# Designing a minibinder against a DUF59 domain

How can a small helical protein grip a site built largely from loops? The target is a DUF59 domain-containing protein from an Eisenbacteria bacterium, and its site mixes nonpolar side chains with acidic ones. A binder must cover the former without burying an unpaired charge on the latter.

Target sequence: MNENPNDATSNATSNAAAGATPAGEAAASNAPSQQELAIRGALETVMDPEINLSVIDLGLIREVNVTEGKTLVRMMLTTPFCPYAPQMIADVKQAATSVVPQETEVEIMPDAWSPDLMPDPGLLGYSF

Starting binder, 64 residues: SEVEEMFERFMRFFARNPGKNFRDAFREFVREQGLSDEEARRLFRKFVFLHIAARRRLRRRLRR

Modelled complex:
Amino acid sequence: MNENPNDATSNATSNAAAGATPAGEAAASNAPSQQELAIRGALETVMDPEINLSVIDLGLIREVNVTEGKTLVRMMLTTPFCPYAPQMIADVKQAATSVVPQETEVEIMPDAWSPDLMPDPGLLGYSF
Amino acid sequence: SEVEEMFERFMRFFARNPGKNFRDAFREFVREQGLSDEEARRLFRKFVFLHIAARRRLRRRLRR
Repeated sequence: MNENPNDATSNATSNAAAGATPAGEAAASNAPSQQELAIRGALETVMDPEINLSVIDLGLIREVNVTEGKTLVRMMLTTPFCPYAPQMIADVKQAATSVVPQETEVEIMPDAWSPDLMPDPGLLGYSF
Repeated sequence: SEVEEMFERFMRFFARNPGKNFRDAFREFVREQGLSDEEARRLFRKFVFLHIAARRRLRRRLRR
């Protein structure tokens, strides 16, 4: 009486366990996490009060990194020395912390903003 | 220019609708003007830039 449960089961189990490679692990660090996406969703409510557009609409949020115990948000300002920057920073911290309840650090990038950094409205789900 | 004239027209529309944010006002303006999606995407970025530039000029005058 021949039995073949080993052919199908053992091959699938062995290959899954041995499939990890160094290149595959790097790809996970480049993809947005569900937590990053949730933070960006909350940031859609954080407005630049001078422009009356969200920090997401303006493409000001350049990086959202969620690590154990700390969230780092790197953002730009539309103009140097923006008088609203302290309020916008506080609002970004509050929104990110409301989604992932840990310390949020906001880093203001020195780079010059331009309209070309704004995301494609279609990618944001807009329909004009 | 025609873009700057359209921007000024949009800004008057936006000022009359204080309950709308910039994006929602622009969407309504696009519909009223009959703009294509491609035209609207180009104009949106240009209008944001022109709006920021106008706000910077106003702040410079008020700092005097």

All structures and outcomes here are model predictions, and experiments might disagree with them.

The binder's second and third helices face the site. Each variant is compared with the parent sequence, the best design up to that point. Substitutions are always in the binder, and target residues are identified as such.

## Lys20 to Asn, Asn21 to Thr, Val48 to Phe

This variant is predicted to be strongly deleterious, with no reliable bound structure. Loop residues Lys20 and Asn21 only graze the target, whereas Val48, in the third helix, rests against target Leu53 and Met118. Crowding by the larger ring is a plausible cause.

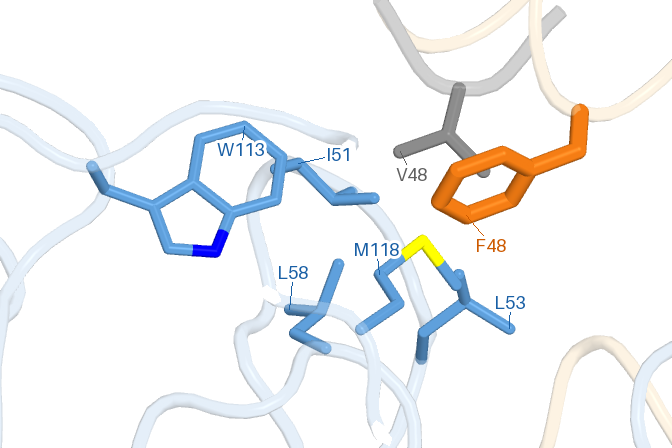
Val48 to Phe near target Ile51, Leu53 and Met118, with the old side chain gray, the new one orange and target residues blue. Only one of the repeated predictions is pictured each time, with dashes for its possible hydrogen bonds; the text counts only contacts that most of the models share.

## Asp37 to Ile, Val48 to Trp, Arg59 to Tyr

The predicted effect is severely deleterious, and the binding mode becomes uncertain. Asp37 is peripheral, but Trp adds much bulk at position 48, and Tyr cannot keep Arg59's salt bridge to target Glu50. Either could matter.

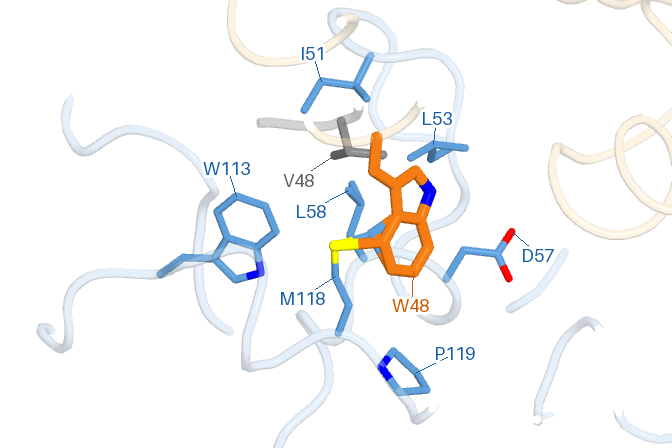
Val48 to Trp beside target Leu53, Trp113 and Met118.

## Phe44 to Leu, Ile52 to Ala

Together these are predicted to be highly deleterious, leaving no dependable complex. In the third helix, Phe44 covers target Leu53, Met118 and Phe128, while Ile52 meets target Ile51, Thr78 and Trp113. Shrinking both probably leaves gaps in the nonpolar packing.

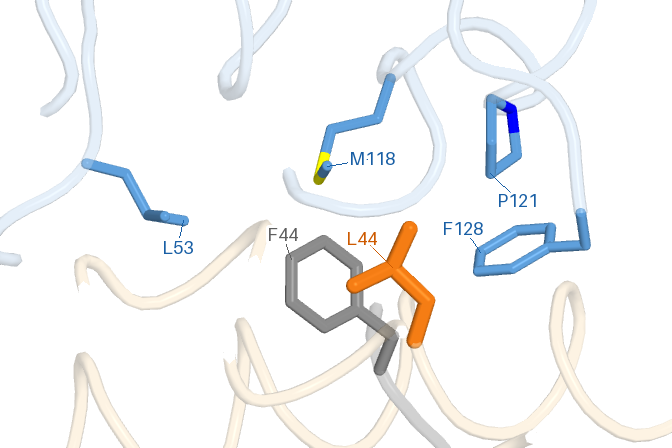
Phe44 to Leu among target Leu53, Met118 and Phe128.

## Phe22 to Asp, Val30 to Pro

This pair is predicted to be deleterious, and its placement is unresolved. Both lie in the second helix, where Phe22 contacts target Leu53 and Val30 contacts target Phe128. Asp brings charge to a greasy surface, and Pro tends to break helices.

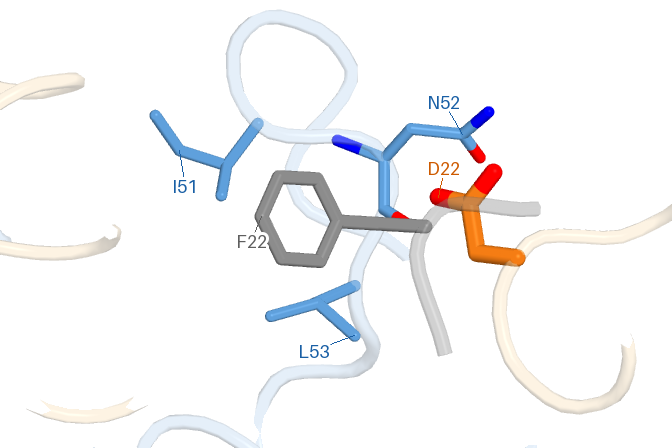
Phe22 to Asp, overlaid on the parent pose, near target Ile51, Asn52 and Leu53.

## Ala40 to Gln, Arg41 to Phe

The prediction is strongly beneficial. Gln40, like Ala before it, touches target Phe128. Its third-helix neighbor Arg41 forms a salt bridge with target Asp120 and leans on target Pro121 and Phe128. Phe41 gives up the charge pair but spreads across target Met118 through Pro121, as well as Phe128.

A flat ring suits proline-rich surfaces, and exposed salt bridges often contribute little because water competes for both charges. Phe41 is thus the likelier contributor, though it is not tested alone. Elsewhere, binder Arg45 gains a hydrogen bond to the backbone of target Pro115, and binder Phe22 shifts to target Ile51. Both substitutions enter the parent sequence.

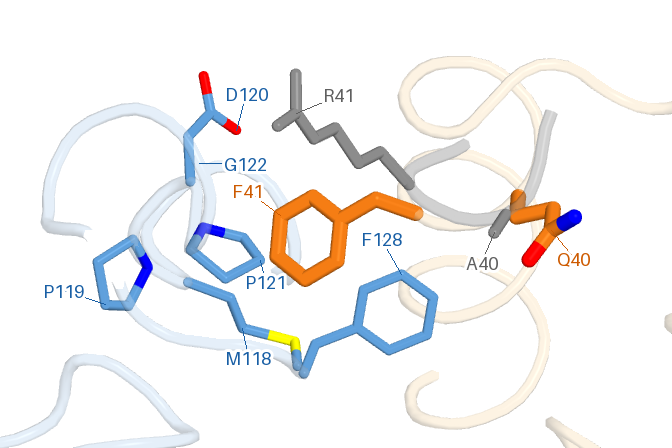
Ala40 to Gln and Arg41 to Phe with target Met118, Pro119, Asp120, Pro121 and Phe128.

## Arg27 to Val, Phe41 to Leu

A large deleterious effect is predicted. Val27, in the second helix, sits against target Phe128, which Arg27 only brushes. Leu41, however, no longer reaches target Met118 or Pro119, and some packing on target Ile51 and Leu53 is lost elsewhere. Hydrophobicity alone seems insufficient at position 41.

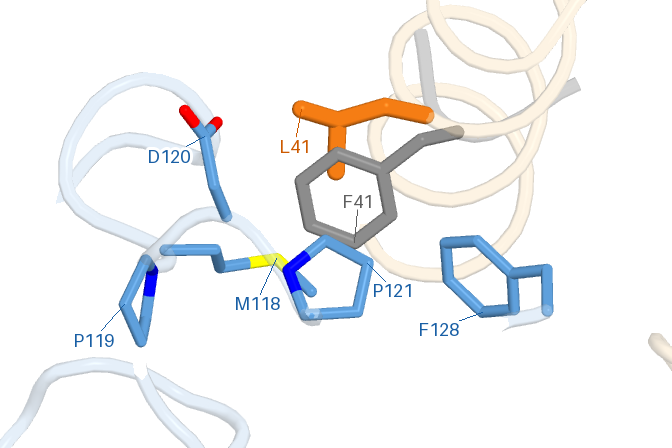
Phe41 to Leu beside target Met118 through Pro121 and Phe128.

## Phe22 to Val, Arg45 to His, Phe49 to Leu

These are predicted to be strongly deleterious, and no trustworthy pose emerges. Third-helix Arg45 hydrogen-bonds to the backbone of target Pro115 and Met118 and pairs with target Asp120, which His may be too short to do. The smaller residues at 22 and 49 may also uncover target Ile51 and Pro115.

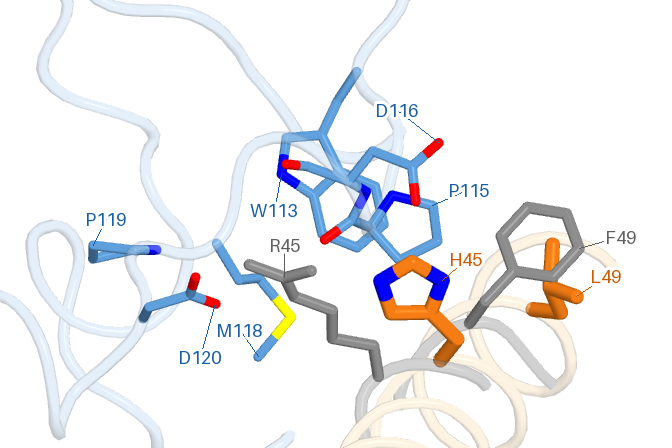
Arg45 to His and Phe49 to Leu, overlaid on the parent pose, near target Pro115 and Met118.

## Asn21 to Met, Phe49 to Tyr, Arg61 to Leu

Here the predicted effect is beneficial. Met21 settles against target Asn52, which Asn21 scarcely reaches. Tyr49 keeps a ring on target Pro115, and position 61 stays clear of the target. The added loop contact may help, but credit cannot be divided. All three are carried forward.

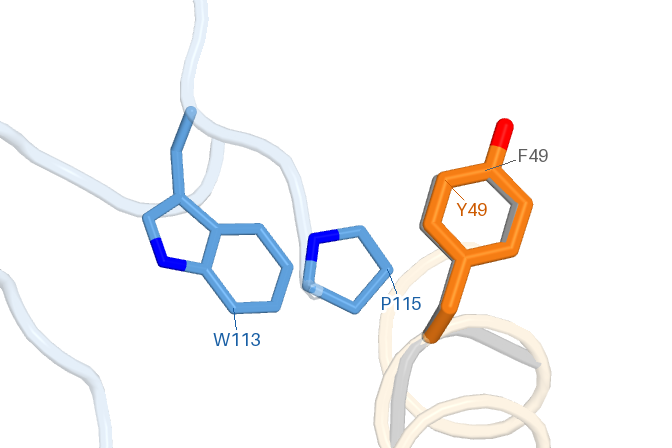
Phe49 to Tyr beside target Trp113 and Pro115.

## Phe41 to Met, Val48 to Ile, Ile52 to Leu

This set is predicted to be severely deleterious, with no credible docking. All three stay hydrophobic, but the ring at 41 disappears, position 48 grows against target Ile51, Leu53 and Met118, and branching moves at 52. Shape appears to matter as well as polarity.

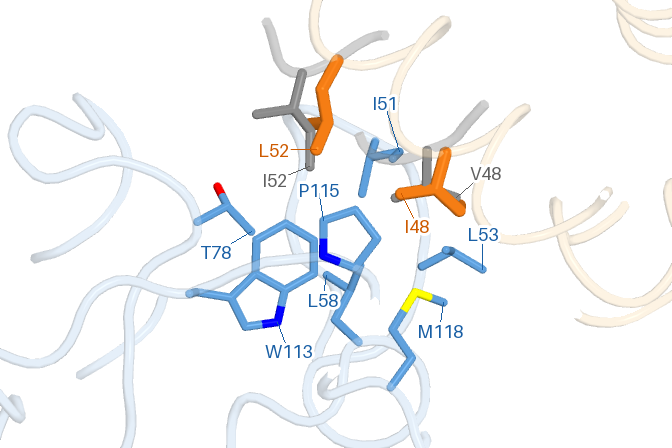
Val48 to Ile and Ile52 to Leu near target Ile51, Leu53, Thr78 and Trp113.

## Arg45 to Trp, Arg56 to Met

The outcome is predicted to be highly deleterious, and the complex is poorly defined. A rigid indole probably cannot reproduce Arg45's hydrogen bonds to the target backbone. Replacing Arg56, farther along the helix against target Thr79 and Pro80, may contribute.

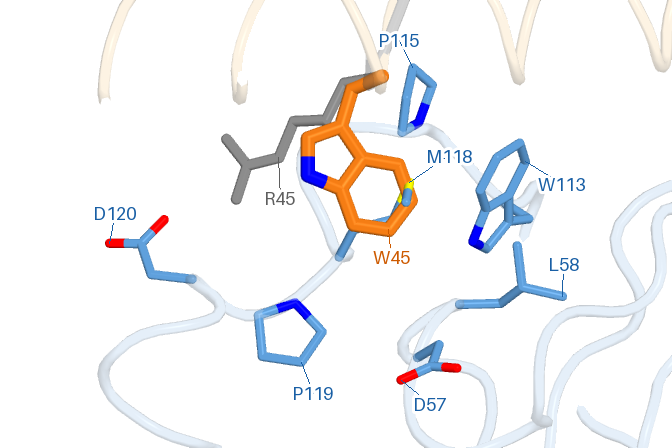
Arg45 to Trp, overlaid on the parent pose, near target Pro115, Met118 and Asp120.

## Arg9 to Glu, His51 to Tyr, Arg57 to Ala

This combination is predicted to be beneficial. Third-helix Tyr51 keeps the packing of His51 on target Ile51 but loses its hydrogen bond to the backbone of target Glu50. Positions 9 and 57 make no lasting target contact. The contacts do not explain the gain, and all three join the parent sequence.

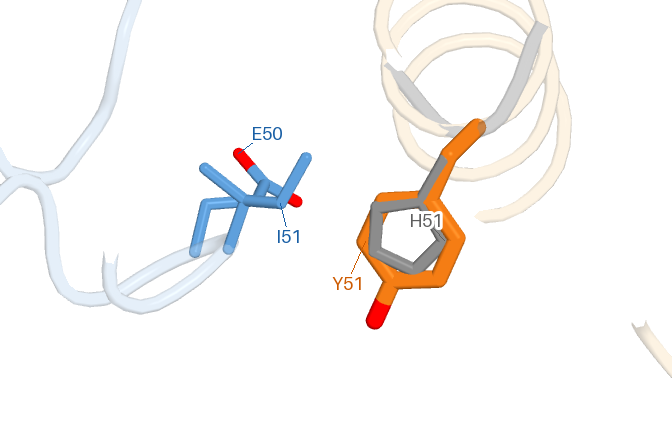
His51 to Tyr next to target Glu50 and Ile51.

## Arg23 to Gln, Phe41 to Ile

Prediction makes this pair strongly deleterious, without a reliable pose. Gln cannot keep the salt bridge from second-helix Arg23 to target Asp57, and branched Ile is unlikely to span the loop that Phe41 covers.

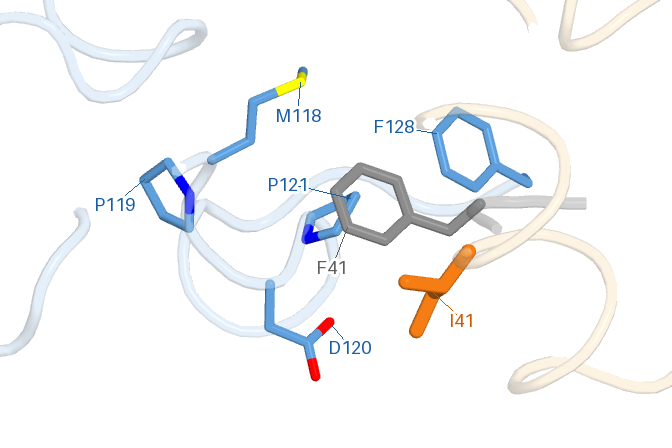
Phe41 to Ile beside target Met118 through Pro121 and Phe128.

## Glu38 to Arg, Ala53 to Gln, Arg63 to Ala

These are predicted to be neutral, so the parent sequence stands. None of the original residues holds a steady target contact, and of the new ones only Arg38 skims target Asp120. Opposite charges at the rim seem to add little without close pairing.

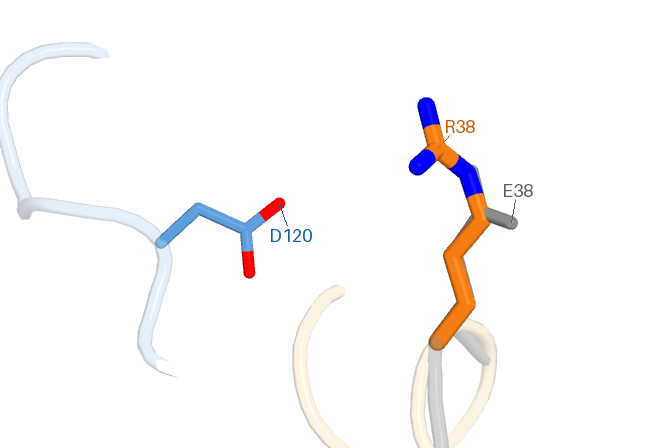
Glu38 to Arg near target Asp120.

## Arg23 to Ala, Arg45 to Gln, Arg56 to Tyr

The predicted net effect is neutral, and the variant is not kept. Ala23 loses the salt bridge to target Asp57. Gln45 still lies against target Pro115 and Met118 and keeps the backbone hydrogen bond to Pro115. Tyr56 extends from target Thr79 to Pro80. These arginines appear replaceable, although gains may offset losses. That casts more suspicion on Ile41 and Trp45 in the earlier pairs.

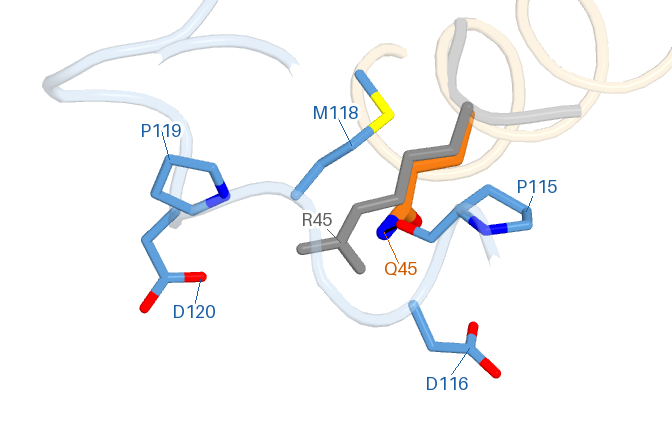
Arg45 to Gln beside target Pro115, Met118 and Asp120.

## Phe22 to Asp, Arg27 to Thr, Arg45 to Tyr

A strongly deleterious result is predicted, with the binding mode undetermined. Asp puts charge near target Ile51, and Thr is probably too short for the hydrogen bond Arg27 now makes to the backbone of target Phe128. Position 45 again receives a ring where flexible donors have fitted.

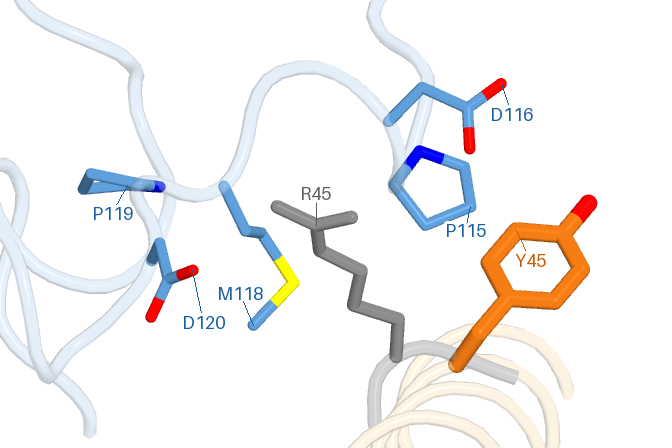
Arg45 to Tyr, overlaid on the parent pose, near target Pro115 and Met118.

## Arg27 to Asn, Gln40 to Val, Arg55 to Leu

The three are predicted to be severely deleterious and yield no dependable structure. Leu cannot replace the salt bridge from third-helix Arg55 to target Glu50, while the other substitutions shorten side chains around target Phe128. Both ends of the interface may suffer.

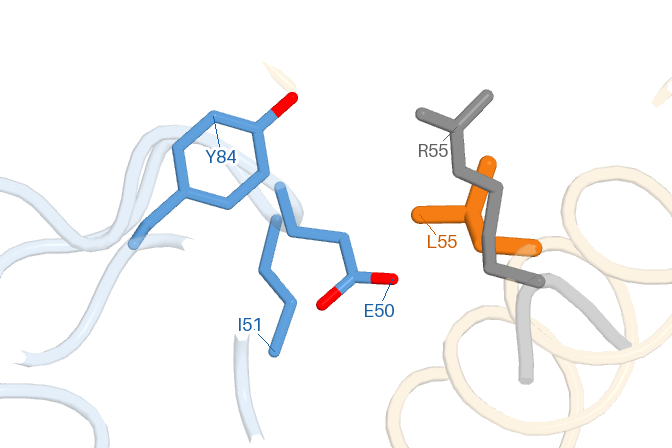
Arg55 to Leu near target Glu50, Ile51 and Tyr84.

## Val48 to Phe, Ile52 to Phe

This variant is predicted to be highly deleterious, with no convincing placement. The positions lie one helical turn apart, facing target Leu53 and Trp113 respectively, and paired rings probably overfill that space.

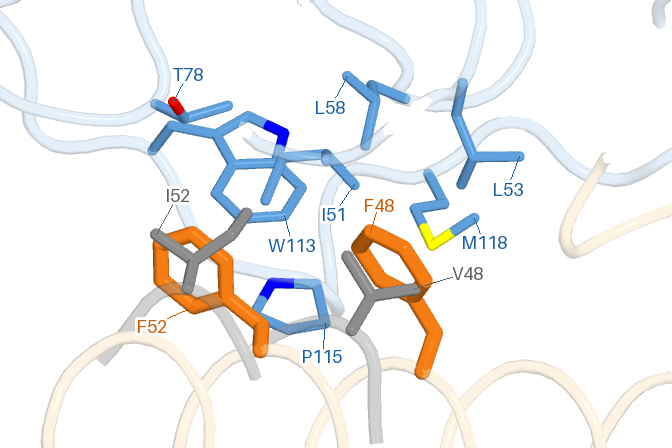
Val48 to Phe and Ile52 to Phe near target Leu53, Thr78, Trp113 and Met118.

## Arg23 to Lys, Phe41 to His, Tyr51 to Phe

The predicted change is large and deleterious. Lys23 preserves the salt bridge to target Asp57, and Phe51 still meets target Ile51. His41 gains a hydrogen bond to target Asp120 but loses target Met118 and Pro119, while binder Arg45 loses its bond to target Pro115. The polar contact apparently cannot compensate for reduced coverage.

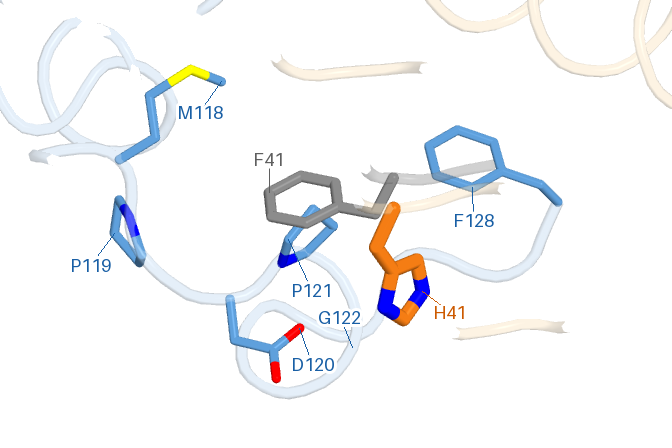
Phe41 to His with target Met118, Asp120, Pro121 and Phe128.

## Arg27 to Thr, Phe44 to Val, Val48 to Tyr

These substitutions are predicted to be strongly deleterious, and the pose is unreliable. Shrinking position 44 while enlarging 48 probably leaves a gap and a clash over target Leu53 and Met118. Thr27 may also lose the bond to target Phe128.

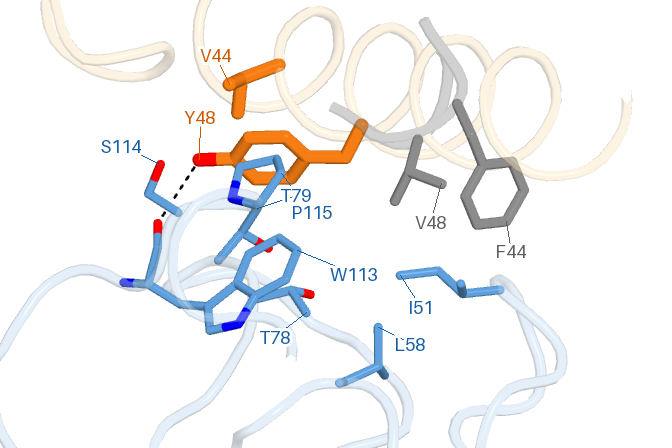
Phe44 to Val and Val48 to Tyr near target Ile51, Thr78, Trp113 and Pro115.

## The resulting design and the needs of the site

The best design carries Glu9, Met21, Gln40, Phe41, Tyr49, Tyr51, Ala57 and Leu61. It is predicted to be far better than the starting binder, with a confidently modelled interface.

Final sequence: SEVEEMFEEFMRFFARNPGKMFRDAFREFVREQGLSDEEQFRLFRKFVYLYIAARRALRRLLRR

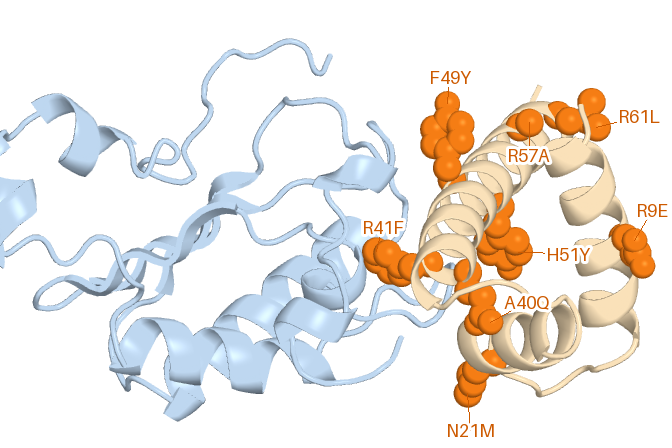
The final complex, with the target pale blue, the binder pale orange and side chains that differ from the start as orange spheres.

Because substitutions come in groups, each positional preference is an inference. The predictions favor a closely fitted nonpolar core on the third helix: Phe41 across target Met118 through Pro121, Phe44 against target Leu53, Met118 and Phe128, and compact, branched Val48 and Ile52 toward target Leu53 and Trp113. Aromatic residues at binder positions 22, 49 and 51 cover target Ile51 and Pro115.

Around this core, they favor a flexible hydrogen-bond donor, Arg or Gln, at position 45, Arg27 reaching the backbone of target Phe128, and Arg55 and Arg59 opposite target Glu50. Positions 23 and 56 appear more tolerant. The predictions argue against enlarging Val48, shrinking Phe44, placing a ring at 45 or an acid at 22, and trading Phe41 for a smaller or more polar side chain.